Shaping a Nanobody to a YCII-Related Domain

How does a binder grip a surface made largely of loop? Loops offer exposed backbone groups and scattered hydrophobic side chains, and any polar group stripped of water needs a new partner. Our target, a YCII-related domain-containing protein from unclassified Elusimicrobiota, poses this problem at a site where loops adjoin a helix. The binder is a nanobody of 121 residues.

Target sequence: MVYVITMKMKEGKTFEPGVIQRHVEHLRSLDDNGRLVVCGPFKDGKGGMVVLRAQSQEEAEGMAKQDPFVAEGFEDYEVRELVAANRNNNYLLDSKQA

Starting nanobody: QVQLVESGGGLVQAGGSLRLSCAASGYTSGLVYIGWFRQAPGKEREGVAAMIIIIESKLYADSVKGRFTISRDKGKNTVYLQMDSLKPEDTATYYCAAERITRSSGDGYHWGQGTQVTVSS

This is the structural model for those sequences.
């Protein structure tokens, strides 16, 4: 299942030294384990997004809390399951037996 | 190694303006973050404004939003902090800092020597 994690800088926070490196290390670990779909900061500078593969909402929430940006108190986060829409299911328009 | 040199500090009256410069030299590939921190006597260092280099995204502490503007000279590795509507509580030593991360490892934050800003009432 695919989960979208959005992160938003807490009011009045800026990053502390080294936290970006720890965030990148966290991303590398997720990617090495086949969990990372895509990630990046929003162009407007108001937070970012990490898209993950996880087995449950609870697992995805745990992965979000482990991100140094969240764990070290710089960003708030939200986790939402993405119901995949693509050409294979005609963007969710096909009738389903499941 | 990244080397950072601040300039532009000084004494100014409340309501006045100053423009700080931070020149980065040396190994600048892999710079991900460059910005300004400040520390007043007896207080902890705090972040003021910063730029995520790749997307030129800007971050500001609430205490300076609307008064301070960070910018970058794209032809140089120089970042500026325009400080307008200065208040006595902005009095501090201002430090430039940069974080460099390569594919294999980071080498942490690099700090400048600092420049004094004093705002008189």
């Amino acid at each position: 299942m695919v989960y979208v994690i959005t992160m938003k800088m807490k009011e009045g926070k800026t990053f502390e030294p080294g936290v970006i490196q720890r965030h990148v290390e966290h991303l590398r670990s997720l990617d090495d384990n086949g969990r990372l779909v895509v990630c990046g900061p929003f162009k407007d500078g108001k937070g970012g997004m990490v898209v993950l593969r996880a087995q449950s909402q609870e697992e995805a929430e745990g992965m979000a809390k482990q991100d140094p940006f969240v764990a070290e108190g710089f960003e708030d986060y939200e986790v939402r399951e993405l119901v995949a829409a693509n050409r294979n299911n005609n963007y969710l328009l096909d009738s389903k037996q499941a | 190694q990244v080397q950072l040199v601040e300039s532009g500090g000084g004494l100014v009256q409340a309501g006045g303006s100053l423009r700080l410069s931070c020149a980065a030299s040396g190994y600048t590939s892999g710079l991900v973050y460059i910005g300004w921190f400040r520390q007043a006597p007896g207080k902890e260092r705090e972040g003021v404004a910063a730029m995520i280099i790749i997307i030129e995204s800007k971050l500001y502490a609430d205490s300076v939003k609307g008064r301070f503007t960070i910018s970058r000279d794209k032809g140089k590795n120089t970042v500026y902090l325009q400080m307008d509507s200065l208040k006595p509580e902005d009095t501090a030593t201002y430090y430039c800092a940069a974080e460099r991360i390569t594919r294999s490892s980071g080498d942490g934050y690099h700090w400048g020597q600092g420049t004094q800003v004093t705002v008189s009432s």

Numbering runs sequentially along each chain, without an antibody scheme. All structures and binding effects here are computed, and none is measured. Each mutant is built on the current lead, initially the starting nanobody, and compared with it. Mutations always refer to the binder.

We begin with Y33P/G106F. In CDR1, Y33 packs against target F15 and I20, while G106 in CDR3 grazes target Q21. The predicted interaction weakens, and no reliable pose emerges. Losing an aromatic ring or adding bulk at a glycine could each be responsible, and the pair cannot tell us which.

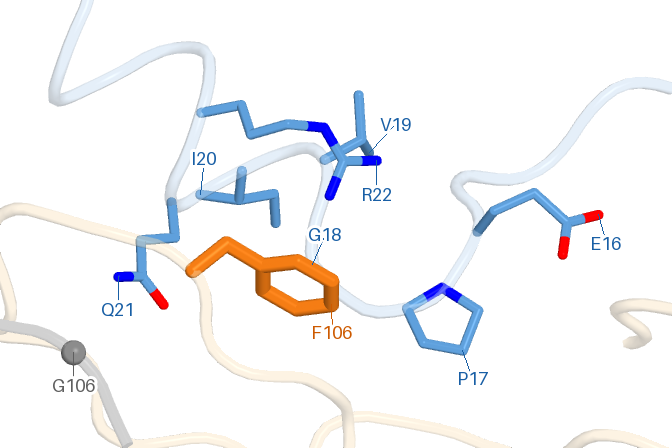
G106F overlaid on the earlier design's pose near target G18 and Q21, with the old side chain gray, the new one orange and target residues blue. Only one of the repeated predictions is pictured each time, with dashes for its possible hydrogen bonds; the discussion ignores those that don't recur across predictions.

E99H replaces a CDR3 glutamate that lies against target G18 and hydrogen bonds to the backbone of Q21. In the prediction, this looks like a step backward. The mutant has no dependable pose, perhaps because histidine cannot reproduce the carboxylate's hydrogen-bonding geometry.

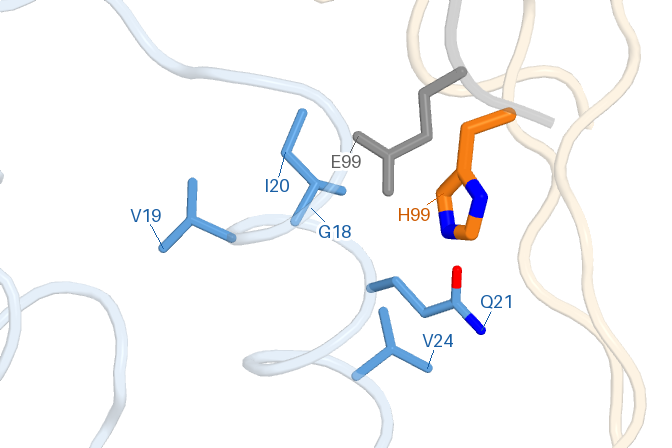
E99H beside target G18, I20 and Q21.

R103D reverses the charge of a CDR3 residue that makes a backbone hydrogen bond with target R28. Modeling suggests that the binder loses affinity, and its placement becomes uncertain. An acid near an arginine sounds attractive, so simple charge pairing does not explain this result.

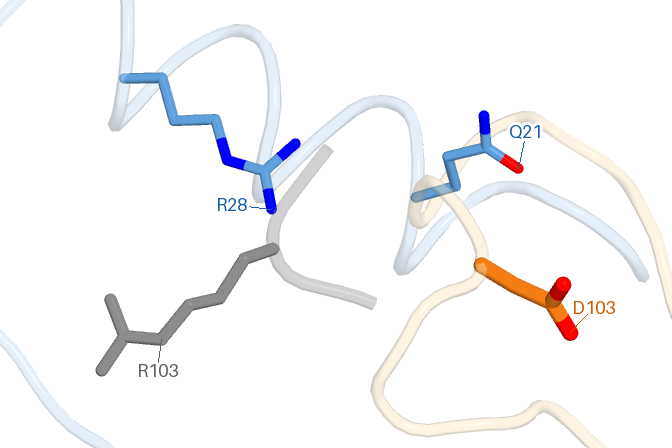
R103D overlaid on the earlier design's pose near target Q21 and R28.

S57K lengthens a CDR2 serine that only brushes target D44 and G45. Predicted binding goes up. The lysine packs against G45 and hydrogen bonds to its backbone, so extra reach probably helps. Elsewhere, binder Y33 gains a hydrogen bond to the target T14 backbone, and binder D62 leaves target G12. This mutant becomes the current lead.

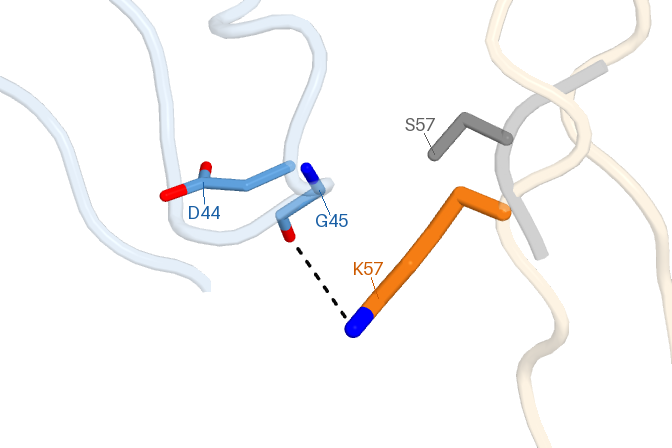
S57K beside target D44 and G45.

A97L enlarges a CDR3 alanine that has no steady contact with the target. The predicted interaction gains greatly in strength. Leucine reaches target P17, plausibly filling a gap beside its nonpolar ring. Binder F37 now packs on target E16, E99 adds a hydrogen bond to the G18 backbone, and Y33 shifts its backbone partner from T14 to F15. We carry A97L forward.

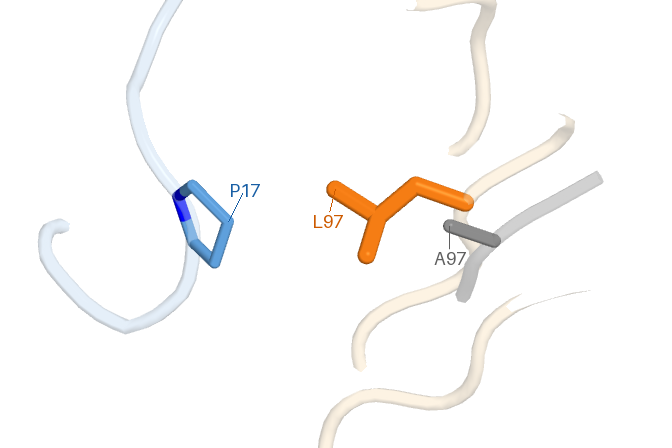
A97L beside target P17.

Y109F removes the hydroxyl from a CDR3 tyrosine that packs against target P17 and G18. In the prediction, this looks like a large step backward, with no reliable pose. The hydroxyl seems to matter, although the tyrosine's packing contacts do not explain why.

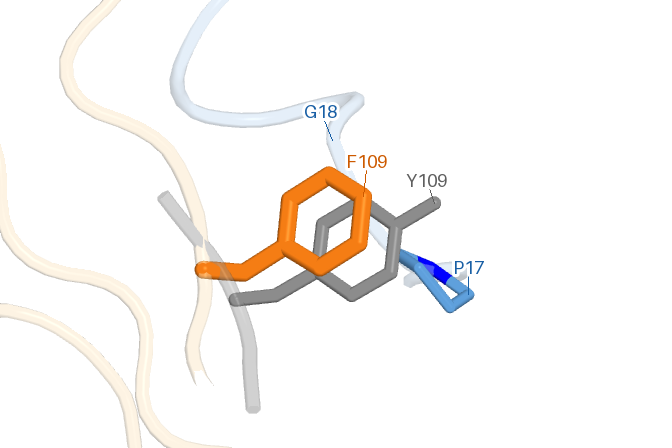
Y109F beside target P17 and G18.

Y33I replaces the tyrosine that packs on target F15 and I20 and bonds to the F15 backbone. Modeling suggests a large loss of affinity. Isoleucine still touches both residues but cannot make the side-chain hydrogen bond. Binder F37, L59 and T102 also lose contacts with target E16, T14 and Q21, respectively, though R103 regains its backbone bond to R28. Hydrophobic contact alone appears insufficient here.

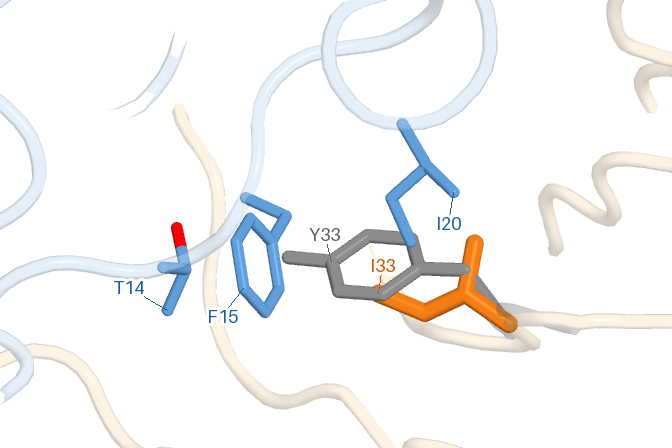
Y33I beside target T14, F15 and I20.

E99T shortens the glutamate that now hydrogen bonds to the backbones of target G18 and Q21. Predicted binding falls sharply, and the pose is no longer trustworthy. Taken with E99H, this suggests that polarity is not enough, and that the site needs glutamate's particular reach and charge.

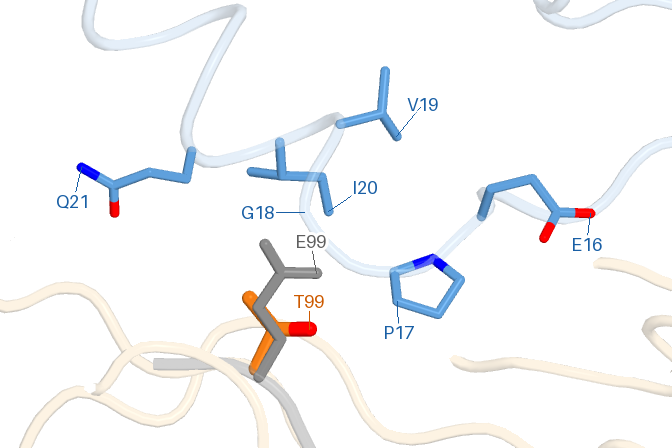
E99T overlaid on the earlier design's pose near target G18 and Q21.

I53L/I55V changes CDR2, where I53 has no steady target contact and I55 packs on target P41. The predicted interaction gains strength. L53 remains out of contact, while V55 touches P41, K43 and G45, and binder S105 loses a hydrogen bond to target E25. The smaller valine may let the loop settle closer, but neither mutation is tested alone. Both join the current lead.

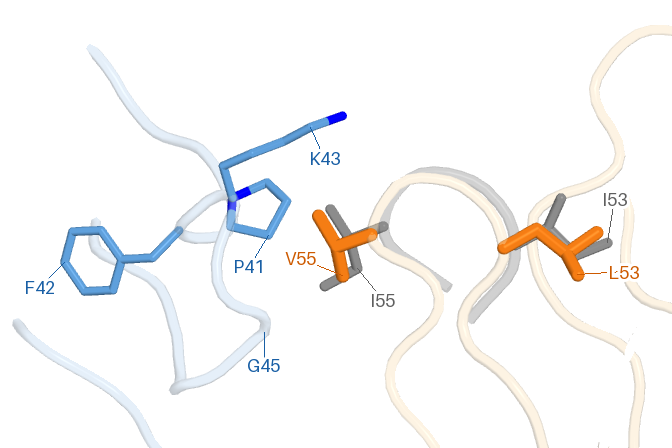
I53L/I55V with target P41, F42, K43 and G45.

Y33F/V55Y removes the hydroxyl from the tyrosine bonded to the target F15 backbone and enlarges the valine against P41, K43 and G45. The prediction makes this a major setback, with no convincing pose. A lost hydrogen bond would agree with Y33I, but crowding at position 55 could also be responsible.

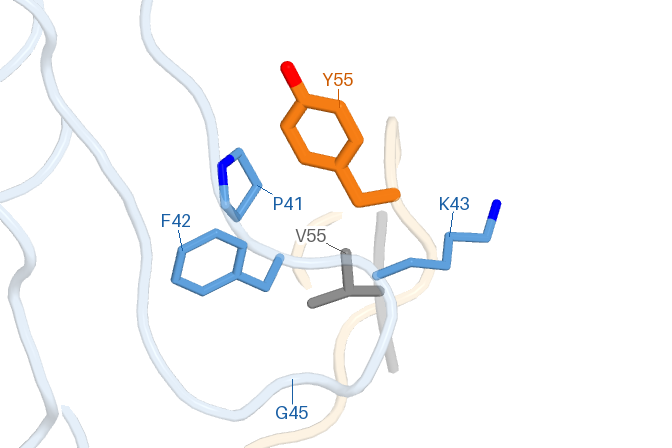
V55Y beside target P41, K43 and G45.

Y109R puts a flexible cation in place of the ring against target P17 and G18. Modeling suggests that the binder loses much of its affinity. Arginine keeps the P17 contact but not G18, while binder F37 leaves target E16 and E99 loses its bond to Q21. Tyrosine may help hold these neighboring contacts in place.

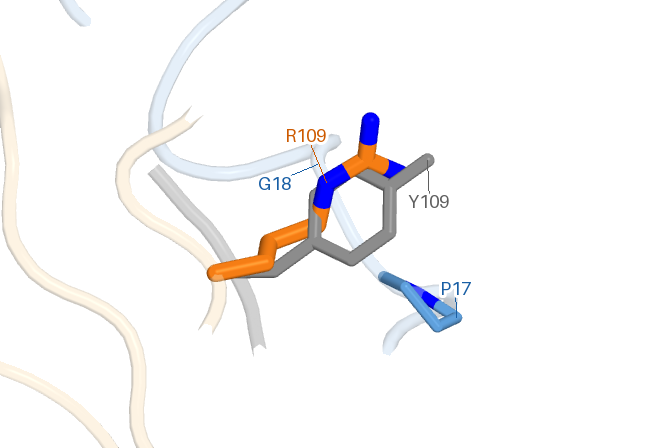
Y109R beside target P17 and G18.

R103T removes a positive charge that, in the current lead, sits close to the like charge of target R28. Predicted binding stays put. Threonine only grazes R28, so any repulsion relieved is probably small, and the lead keeps its arginine.

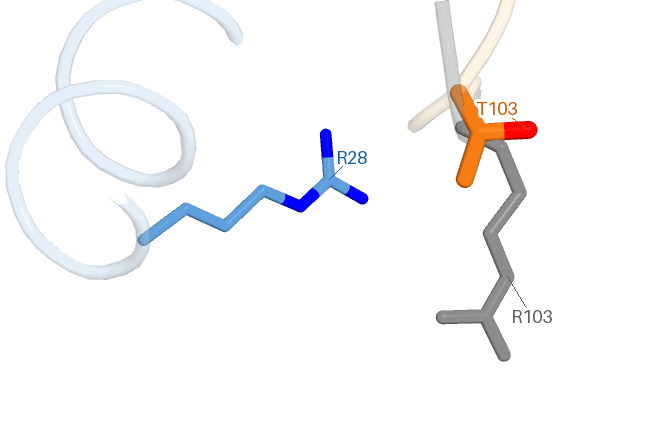
R103T beside target R28.

L97A takes away the leucine packed against target P17. The predicted interaction loses a great deal of strength. Alanine makes no steady contact, binder E99 and Y109 lose their hydrogen bond and packing, respectively, at target G18, and binder D62 approaches the like charge of target E11. This reversal supports the inference that leucine steadies the surrounding interface.

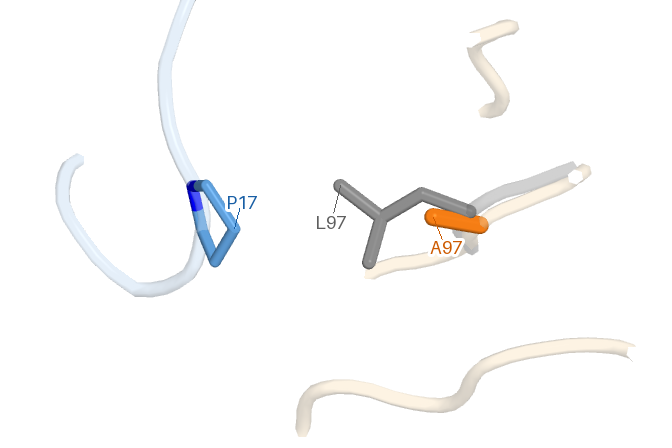
L97A beside target P17.

R103T/S104D changes the arginine near target R28 along with a serine that brushes target Q21. In the prediction, this looks like a wash. Both new side chains barely reach those same partners, which may explain why the shift in charge matters so little. Neither is kept.

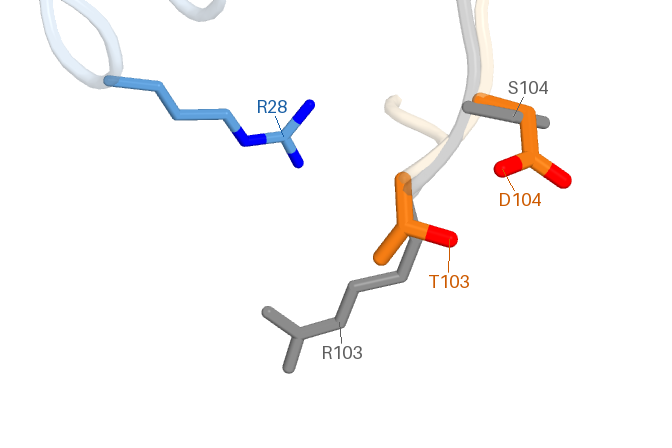
R103T/S104D near target R28.

I101L moves the branch point of a CDR3 side chain that packs on target I20, Q21 and V24. Modeling suggests that the binder retains its affinity. Leucine keeps I20 and V24 but loses Q21, and binder L59 loses target F15. This helix face seems to accept either hydrophobic shape, and I101 stays.

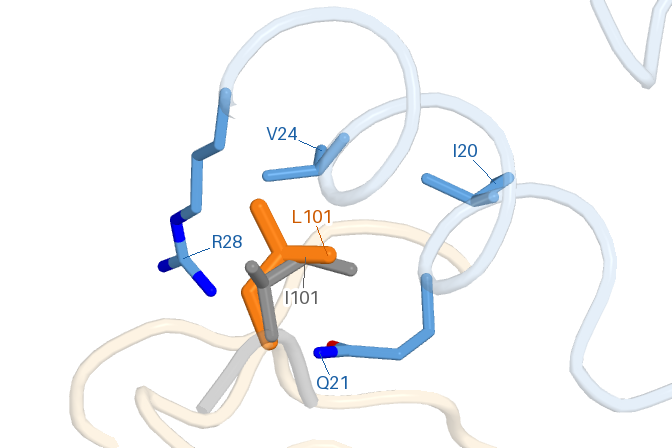
I101L beside target I20, Q21, V24 and R28.

S104D, now alone, places an acid where serine skims target Q21. Predicted binding holds level. Aspartate makes similarly faint contact, and binder L59 loses target F15. The position probably faces mostly solvent, and the lead is unchanged.

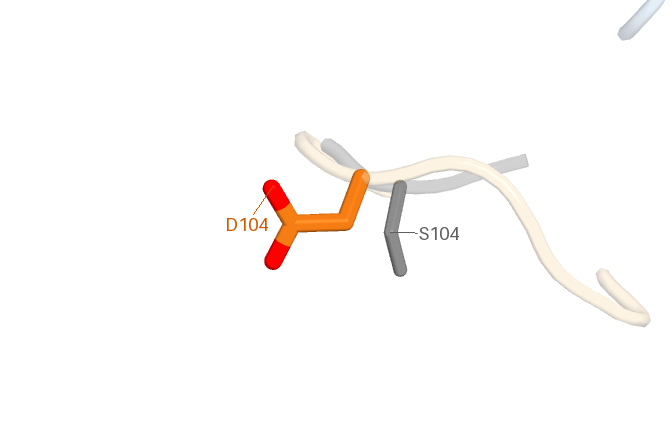
S104D, with no target residue close enough to be drawn.

G30N adds a side chain at a CDR1 glycine with no steady target contact. The predicted interaction keeps its strength. Asparagine finds no partner either, as we might expect outside the interface, and it is not adopted.

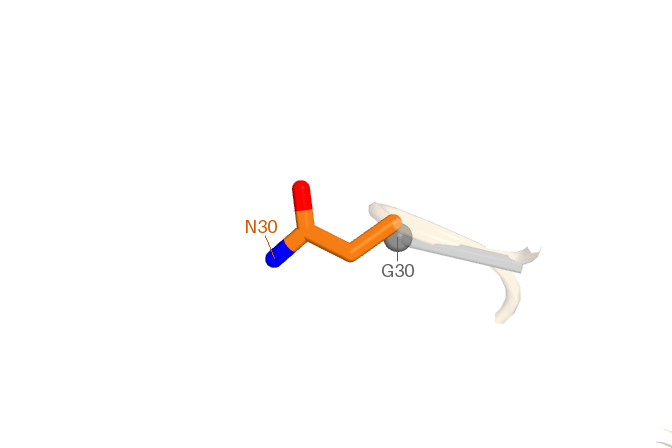
G30N, with no target residue close enough to be drawn.

K58P/S104D pairs a change at a CDR2 lysine that lacks steady target contact with the replacement of the serine near target Q21. The prediction shows little difference. P58 stays out of contact, D104 makes a backbone hydrogen bond with Q21, and binder I101 loses its packing on Q21. The gain and loss may cancel, and the lead stands.

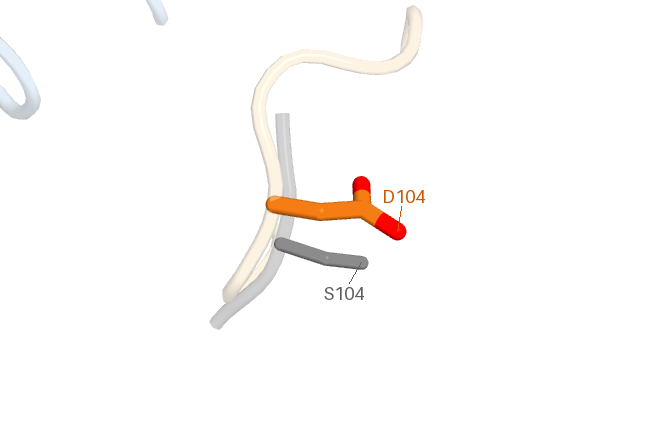
S104D in the K58P/S104D mutant, with no target residue close enough to be drawn.

Y109W enlarges the aromatic ring against target P17 and G18. Modeling suggests a steep loss of affinity, and no reliable pose is found. With phenylalanine and arginine also disfavored, we infer that the position needs tyrosine's combination of shape and polarity.

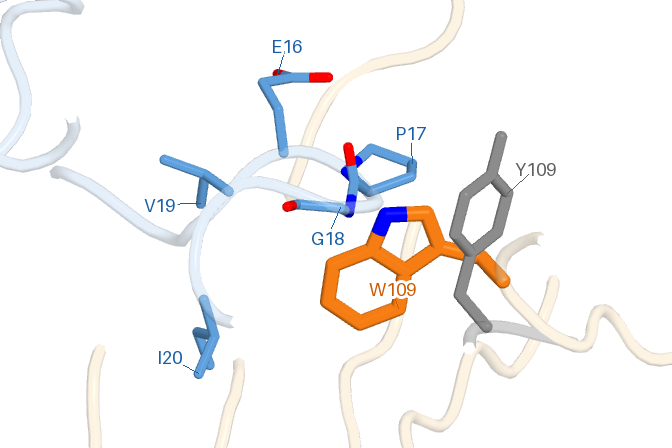
Y109W overlaid on the earlier design's pose near target P17 and G18.

The best design overall is therefore I53L/I55V/S57K/A97L, which has a confidently modeled interface and is predicted to bind far better than the starting nanobody.

Final nanobody: QVQLVESGGGLVQAGGSLRLSCAASGYTSGLVYIGWFRQAPGKEREGVAAMILIVEKKLYADSVKGRFTISRDKGKNTVYLQMDSLKPEDTATYYCLAERITRSSGDGYHWGQGTQVTVSS

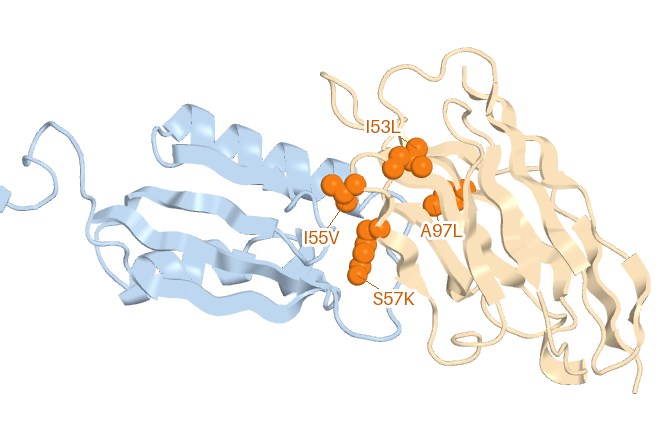
The final complex, with the target pale blue, the binder pale orange and the side chains that differ from the start as orange spheres.

What does this target want? The predictions favor close packing around its P17, supplied by binder L97 and Y109 with framework residues F37 and W111. Position 97 benefits from leucine's bulk, and position 109 prefers tyrosine to every replacement tried. They also favor polar groups that reach the target's backbone: binder Y33 at F15, and E99 at G18 and Q21.

Around this center, the predictions favor isoleucine or leucine at binder position 101 against target I20 and V24, and lysine at 57 against target G45. A compact valine at 55, tested together with L53, suits target P41, K43 and G45. Binder L59 against target M9, T14 and F15, and the salt bridge from binder K65 to target E11, also contribute contacts, though neither position is varied.

The predictions argue against shrinking L97, replacing Y33, E99 or Y109, and assuming that an acid at 103 will profit from target R28. The changes tried at binder positions 30, 58 and 104, like threonine at 103, are tolerated but bring no predicted gain.